Biochemist: The target is a bacterial thioredoxin-dependent peroxiredoxin: MKNSLSRFKPLALLLSWLPFANPAQAEALQVGQPAPRFELTAQDGAKIDLASRQGKGWTVLYFYPKAGTPGCTTQACAFRDAIEAIRRQNAEVYGISTDEVKDLLSFHQKHKLAFTLLSDPDAKVTEAYGVKMPVLKMAKRWTFIVDPSLIVRQIDNDVDPALDARKVAESLKKLQAMP

The starting minibinder is: SEEDDESVEEERQKILKILEKYIKKHEKQEKELKEYIKEQKEKGVSEEELEELRKKLREIQRLKKQFEENRKDML

Here is the predicted structure of the unmutated complex.
């Protein structure tokens, strides 16, 4: 035991130890809630409005940190390889990150991706879904399944990039089998 | 291209270093706050004050876990 007994630190000094708070996280997005709406630019420059999916089918929104990194590449390639199976479930896939459009186009072309990547460079949509990293303008690896009425039906907050596409395909099958 | 691949990898390493810095910061804060709470409890500080400190500890632990998960996402 230190003989000096470090004097108690004033409460004000201990408050300076607080990490960055997330005051905007008063209400986390939950299953059964409307999916936050957005209009984002795709890798090819097209504008994609989530509302256009209403009545069309299921929508898979997978958020990821950064195009071109190993985990993000594994995940995108797994979705590429599963995309036809997912589309047969009346579903479409969008990958969302804070990368710029030109970086998404390069990533899309390099890996011959067959689904749409969306650019959220100011992280507004990322934050609306509650998946923005603290300190960093980047998305966590979370996957959302949204029904044709634009209601969130599944949230995966512990995504394995190698398995996500398979799990999504299985989830779509289960969700559509429910009365 | 090779130049694009090297640039992405370099940026990934910078991000990993930032995440590791915050993880270490929160580990230090967690250790120090646990010790402080123990000292305040031994001094007979009110349960209300102890609970405020415990809320701060849980917030530090929550953020440390978030940074650890984010680091995993970058691997």
């Amino acid at each position: 035991m230190k003989n000096s007994l470090s004097r108690f630190k004033p409460l004000a000094l201990l408050l300076s130890w607080l990490p960055f708070a997330n005051p905007a996280q008063a209400e986390a997005l939950q299953v059964g809630q409307p999916a936050p709406r957005f209009e984002l630019t795709a890798q090819d420059g097209a504008k994609i409005d989530l509302a256009s999916r209403q009545g069309k089918g299921w929508t898979v929104l997978y958020f990821y940190p950064k195009a071109g990194t190993p985990g993000c590449t594994t995940q995108a390639c797994a979705f590429r390889d599963a995309i036809e199976a997912i589309r047969r479930q009346n579903a479409e896939v969008y990958g969302i990150s804070t990368d710029e459009v030109k970086d998404l186009l390069s990533f899309h072309q390099k890996h011959k991706l067959a689904f749409t990547l969306l650019s959220d460079p100011d992280a507004k949509v990322t934050e609306a879904y509650g998946v923005k990293m603290p300190v960093l303008k980047m998305a966590k690896r979370w996957t959302f399944i949204v029904d044709p009425s634009l209601i969130v039906r599944q949230i995966d907050n512990d995504v394995d990039p190698a398995l996500d596409a398979r799990k999504v395909a299985e989830s779509l099958k289960k969700l559509q089998a429910m009365p | 291209s090779e130049e694009d691949d090297e640039s992405v990898e370099e940026e990934r390493q910078k991000i990993l270093k930032i995440l590791e810095k915050y993880i270490k910061k929160h580990e230090k804060q967690e250790k120090e706050l646990k010790e402080y709470i123990k000292e305040q409890k031994e001094k007979g500080v009110s349960e209300e004050e102890l609970e405020e400190l415990r809320k701060k500890l849980r917030e530090i632990q929550r953020l440390k876990k978030q940074f650890e998960e984010n680091r995993k996402d970058m691997l």

Structural biologist: All the structures and binding outcomes here are predictions, with no experimental measurements behind them.

Biochemist: What do the binder changes Leu33Asn, Leu53Phe, Glu59Asp and Phe67Ile do?

Structural biologist: Phe67 rests against target Pro134 and Val135; the others graze target Trp17, Leu11 and Pro19, respectively. The variant underperforms in silico. Ile67 hardly reaches its partners and the others lose steady contact, so reduced aromatic packing may contribute. The starting design remains the parent, since only improvements carry forward.

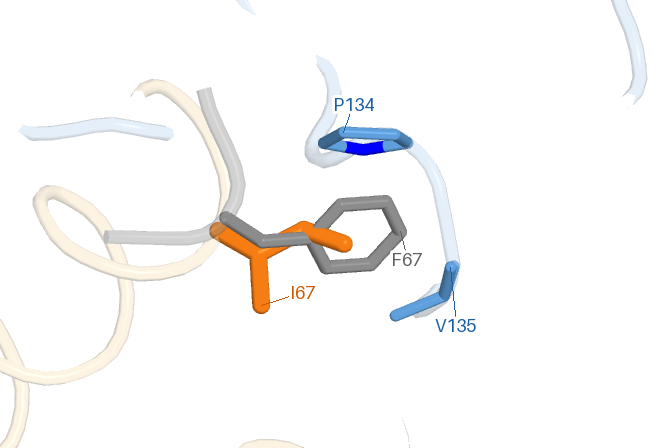
Phe67Ile, with the old side chain gray, the new one orange, and target Pro134 and Val135 blue. Throughout, dashed lines are the polar contacts of just the one model drawn; the description keeps to bonds found in a majority of the models.

Biochemist: And Val8Asp with Asn70Ser?

Structural biologist: Val8 lies against target Gly68 and Thr69, and Asn70 against target Met133. Predicted binding is about unchanged. The pose shifts and Asp8 only brushes Gly68, but binder Ser70 and Met74 both meet Met133, perhaps compensating.

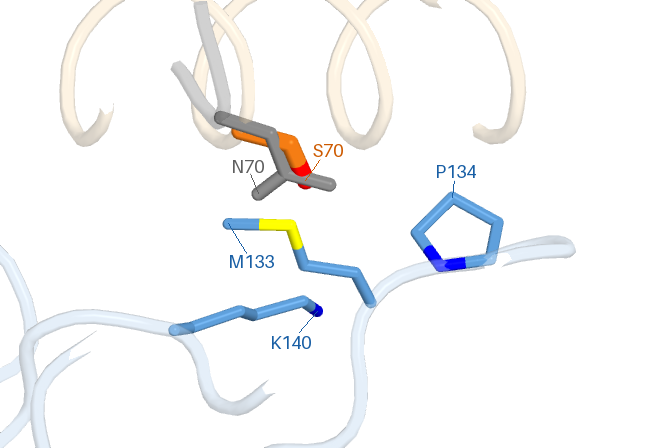
Asn70Ser beside target Met133, Pro134 and Lys140.

Biochemist: What about Arg62Ser and Leu63Tyr?

Structural biologist: Arg62 grazes target Asn22, and Leu63 sits on target Pro19. The variant matches the parent in silico. Ser62 loses contact, while Tyr63 hydrogen-bonds to the backbone of target Phe20 and Ala21, possibly just replacing bonds to water.

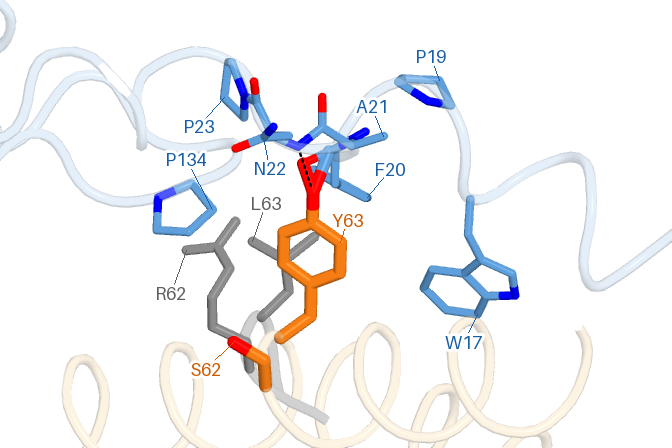
Leu63Tyr and Arg62Ser near target Pro19, Phe20, Ala21 and Asn22.

Biochemist: Asp5Tyr, Tyr36Glu, Lys56Tyr and Leu75Ile?

Structural biologist: Asp5 forms a salt bridge with target Lys110, Tyr36 and Lys56 meet target Leu14 and Leu18, and Leu75 skims target Pro70 and Gly71. Predicted binding holds level. In a shifted pose, Tyr56 engages target Leu14, Leu15 and Leu18, which may offset contacts lost at binder positions 5 and 36.

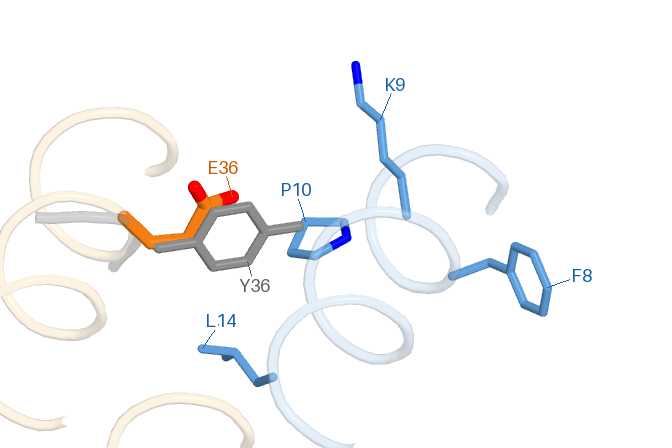
Tyr36Glu near target Phe8 and Leu14.

Biochemist: How do Arg12Tyr, Leu19Tyr, Glu32Trp and Lys56Ile fare?

Structural biologist: The original residues touch target Thr69, Leu136, Trp17 and Leu18, respectively. This variant is predicted to bind far worse, and no reliable pose emerges. Three new aromatic side chains might crowd the interface, but none can be singled out.

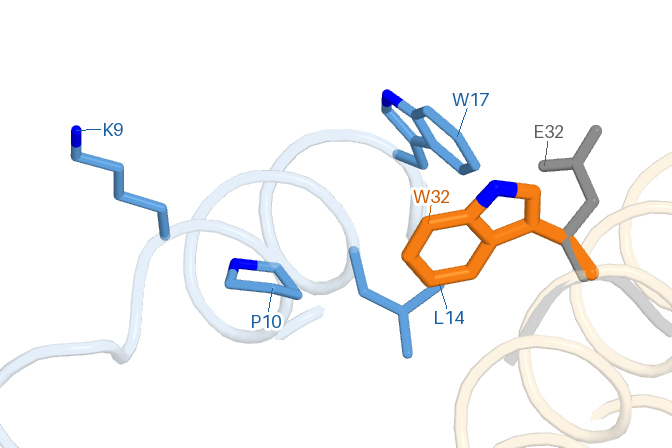
Glu32Trp near target Leu14 and Trp17.

Biochemist: And His26Lys with Glu32Leu?

Structural biologist: His26 brushes target Pro19, and Glu32 leans on target Trp17. The pair outperforms in silico and becomes the parent. Lys26 still only brushes Pro19, Leu32 has no stable partner, and binder Leu63 leaves Pro19, so the contacts don't explain the gain.

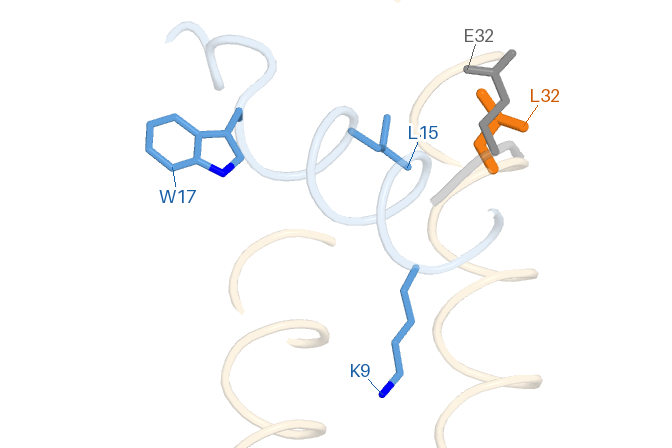
Glu32Leu near target Lys9, Leu15 and Trp17.

Biochemist: What about Lys56Arg and Glu59Arg?

Structural biologist: Neither position has a steady partner in this parent. The variant is predicted to bind worse. Arg56 reaches target Leu15 and Leu18, and Arg59 grazes target Pro19 and Asn22; bulky positive groups may suit this largely hydrophobic stretch poorly.

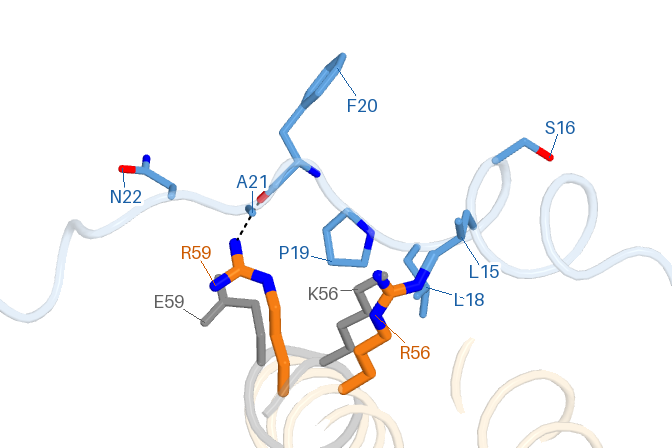
Lys56Arg and Glu59Arg near target Leu15, Leu18, Pro19 and Asn22.

Biochemist: Val8Glu and Leu33Val?

Structural biologist: Val8 contacts target Gly68 and Thr69, while Leu33 touches nothing consistently. In silico, the variant underperforms badly. Glu8 loses those contacts and Val33 gains none. Aspartate at position 8 is tolerated in an earlier variant, so charge alone seems insufficient; glutamate's length or Val33's weaker helix preference may matter.

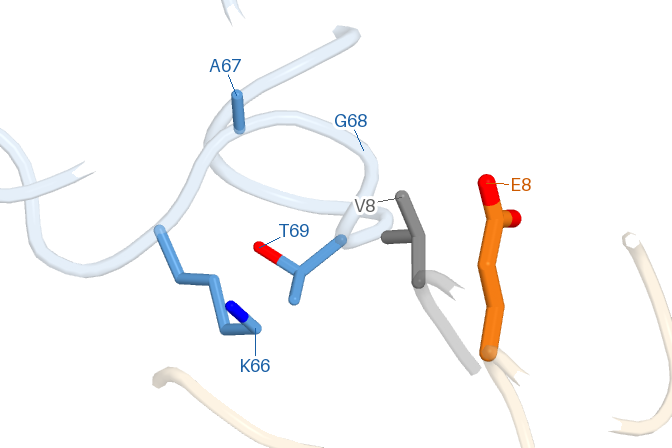
Val8Glu beside target Gly68 and Thr69.

Biochemist: What happens with Arg12Gln, Lys26Ser, Lys28Glu and Leu75Gln?

Structural biologist: Arg12 meets target Thr69, Lys26 and Leu75 skim target Pro19 and Pro70, and Lys28 has no partner. The prediction is essentially a tie. Gln12 keeps Thr69, and Gln75 makes a backbone-to-backbone hydrogen bond with target Gly71; any benefit may be small or offset by the other changes.

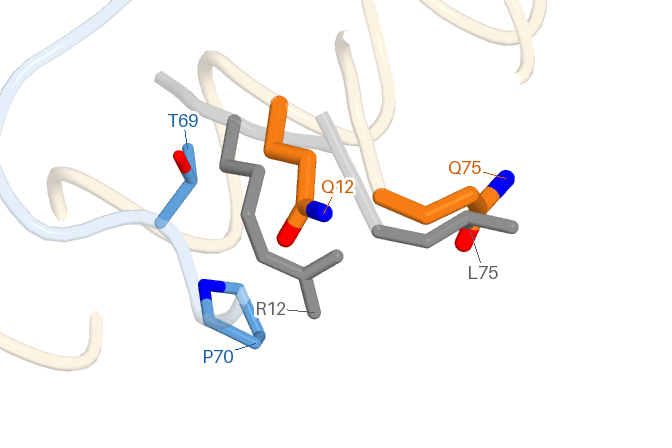
Arg12Gln and Leu75Gln near target Thr69 and Pro70.

Biochemist: Asp5Trp, Tyr22Trp, Lys56Gln and Gln66Asp?

Structural biologist: Asp5 pairs with target Lys110, Tyr22 and Gln66 touch target Val135 and Pro134, and Lys56 is unengaged. Modelled binding stays about the same. Both tryptophans add packing, and Asp66 gains a salt bridge to target Lys140 as the one to Lys110 disappears, plausibly an even trade.

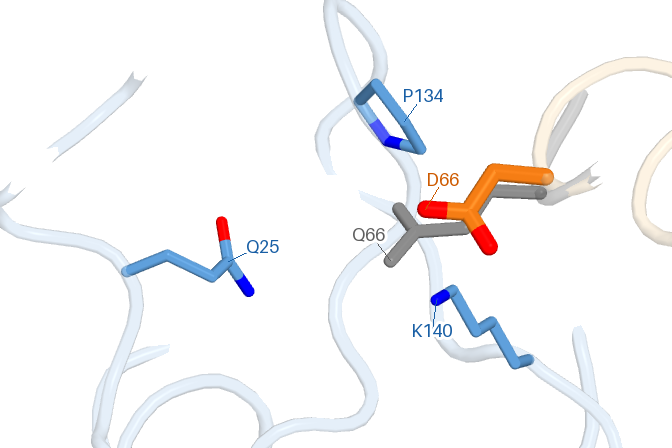
Gln66Asp beside target Pro134 and Lys140.

Biochemist: And Leu32Ala with Asn70Glu?

Structural biologist: Leu32 lacks a steady partner, and Asn70 rests on target Met133. The variant underperforms in silico. Ala32 grazes target Leu14, while Glu70 lies against target Met133 and Pro134, where nonpolar surroundings could penalize its charge.

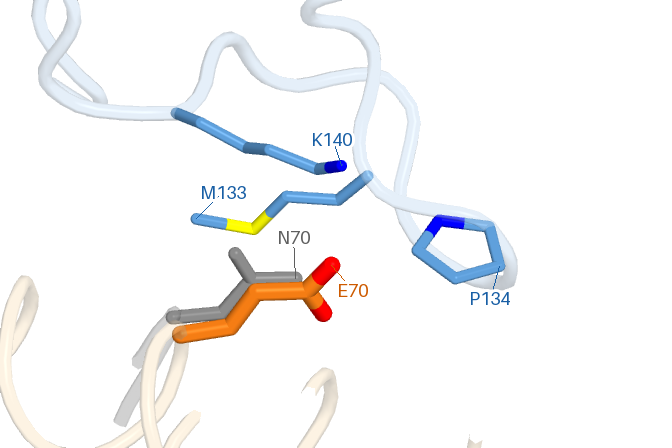
Asn70Glu beside target Met133 and Pro134.

Biochemist: What about Asp5Trp, Ile18Phe, Gln66Tyr and Asp73Tyr?

Structural biologist: The first three positions contact target Lys110, Leu136 and Pro134; Asp73 holds target Arg141 through hydrogen bonds and a salt bridge. Predicted binding is far worse, without a dependable pose. Trp5 is tolerated earlier, so suspicion falls on losing Asp73 or adding bulk at the other sites.

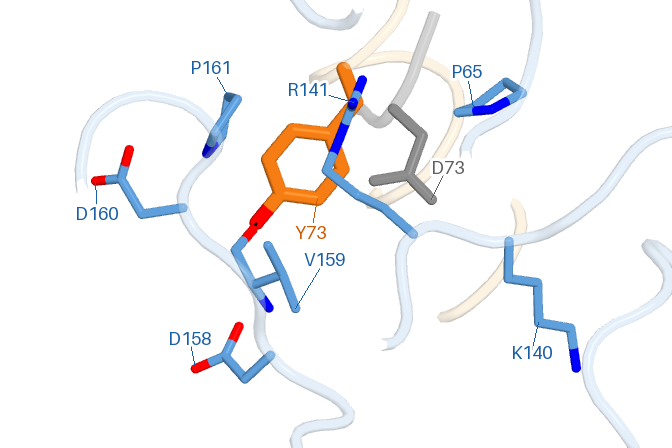
Asp73Tyr near target Arg141 and Asp158.

Biochemist: Glu11Arg, Leu63Ile, Phe67Leu and Met74Leu?

Structural biologist: Glu11 pairs with target Lys66, Phe67 covers target Pro134 and Val135, and Met74 meets target Pro65 and Met138; Leu63 is unengaged. The variant underperforms severely in silico, and its placement is uncertain. Repulsion between Arg11 and Lys66, or a poorer fit of the leucines, could be responsible.

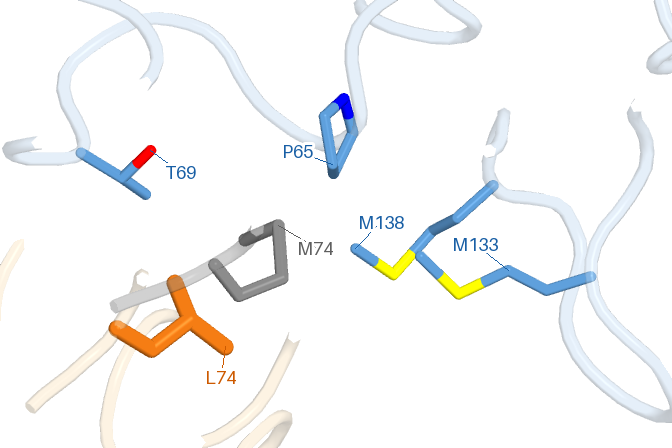
Met74Leu near target Pro65, Met133 and Met138.

Biochemist: How about Lys56Tyr with Gln66Phe?

Structural biologist: Lys56 has no stable contact, and Gln66 touches target Pro134. This pair is predicted to bind much worse, with no trustworthy pose. Tyr56 is tolerated earlier, whereas both variants with an aromatic residue at 66 fare badly, suggesting that a ring fits poorly there.

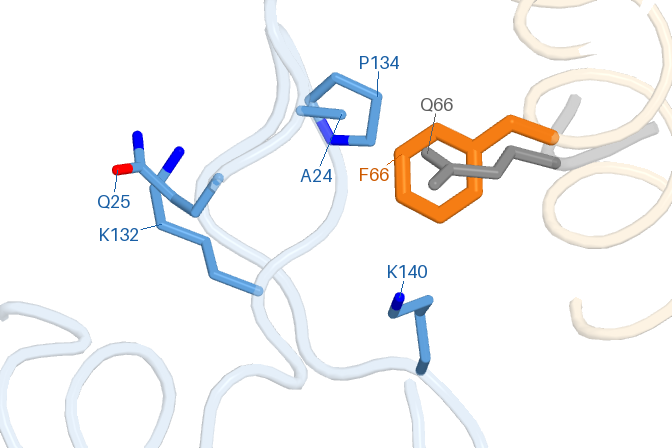
Gln66Phe near target Pro134 and Lys140.

Biochemist: And Lys56Ile with Asn70Ser?

Structural biologist: Lys56 is again unengaged, and Asn70 touches target Met133. The variant is predicted to bind better and becomes the parent. Ile56 nestles against target Leu14 and Leu15, Ser70 keeps Met133, and binder Lys26, Glu59 and Met74 gain contacts. Matching leucines with a hydrophobic side chain probably helps, though neither change is isolated and both appear in earlier variants that bring no gain.

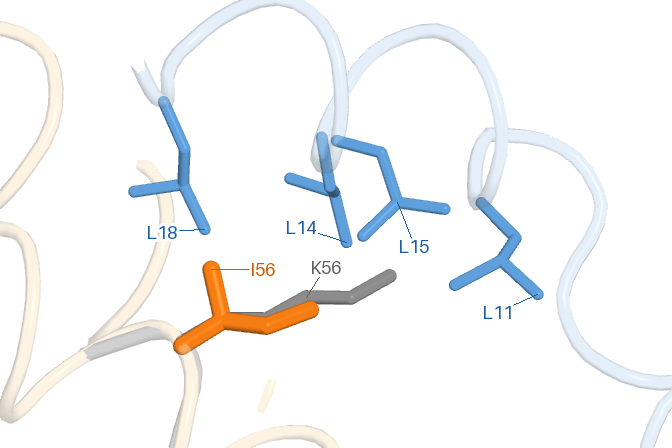
Lys56Ile near target Leu14 and Leu15, with the old binder laid onto the new pose.

Biochemist: What do Asp5Gln and Asp73Met do?

Structural biologist: Asp5 pairs with target Lys110, and Asp73 hydrogen-bonds with target Arg141. The variant underperforms in silico. Gln5 trades its salt bridge for hydrogen bonds, while Met73 adds packing but loses the bond to Arg141's backbone. Either loss could matter.

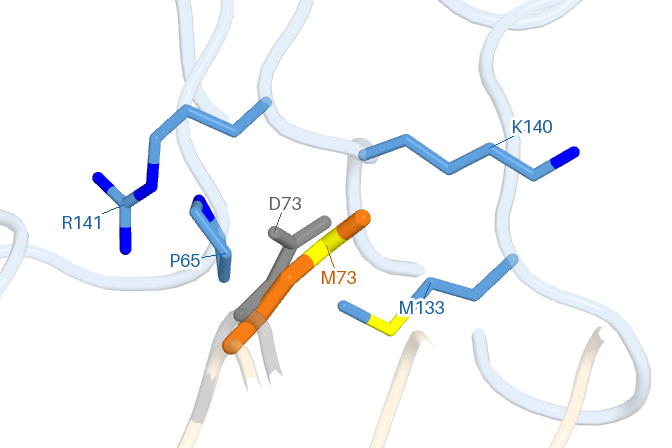
Asp73Met near target Met133, Lys140 and Arg141.

Biochemist: Glu49Phe and Asp73Glu?

Structural biologist: Glu49 lies on target Phe8, and Asp73 holds target Arg141. Predicted binding is worse. Phe49 only skims target Arg7 and Leu11. Glu73 keeps the hydrogen bonds, but binder Lys72 loses its salt bridge to target Asp158 and binder Met74 leaves target Met133, so the longer side chain may disturb its neighbors.

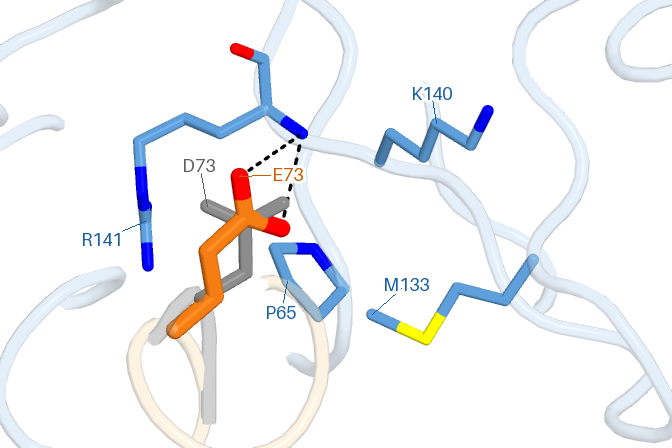
Asp73Glu near target Met133 and Arg141.

Biochemist: What about Arg12Gln, Lys28Leu, Gln66Glu and Leu75Gln?

Structural biologist: Arg12 and Gln66 touch target Thr69 and Pro134; the others have no steady partners. The variant outperforms the parent in silico and replaces it. Both contacts persist, Glu66 adds a salt bridge to target Lys140, Gln75 bonds backbone-to-backbone with target Gly71, and Leu28 stays unengaged. The new polar links may help, although similar ones appear in earlier ties, so credit belongs to the combination.

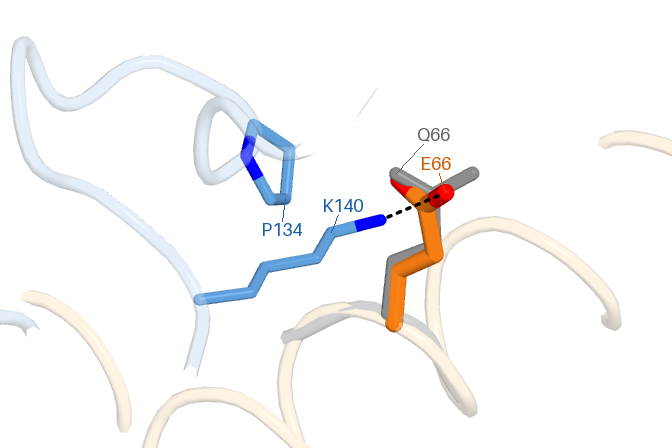
Gln66Glu beside target Pro134 and Lys140.

Biochemist: Which design is best overall?

Structural biologist: That one, which is predicted to bind far better than the start. It carries Arg12Gln, His26Lys, Lys28Leu, Glu32Leu, Lys56Ile, Gln66Glu, Asn70Ser and Leu75Gln: SEEDDESVEEEQQKILKILEKYIKKKELQEKLLKEYIKEQKEKGVSEEELEELRKILREIQRLKKEFEESRKDMQ

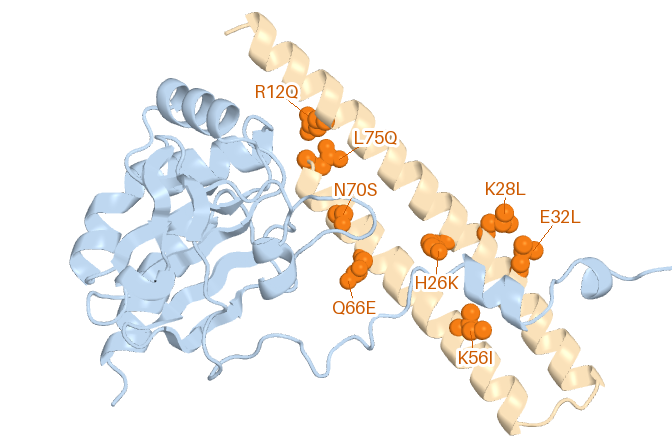
The final complex, with the target pale blue, the binder pale orange, and side chains that differ from the start as orange spheres.

Biochemist: So what does this target want from a binder?

Structural biologist: The predictions favor hydrophobic coverage of two patches. Binder Leu32, Leu33, Tyr36 and Ile56 cover target Phe8, Leu14 and Leu15, while binder Ile15, Leu19, Tyr22, Phe67 and Met74 cover the target stretch from Met133 to Met138, with a small neutral residue at binder position 70.

They also favor acidic residues facing the target's basic ones: binder Asp5, Glu11, Glu66 and Asp73 opposite target Lys110, Lys66, Lys140 and Arg141, respectively.

The cautions come from combined changes and are therefore tentative. In the binder, the predictions disfavor aromatic rings at 66, glutamate at 8 or 70, arginine at 11, 56 or 59, shrinking Phe67 and replacing Asp73.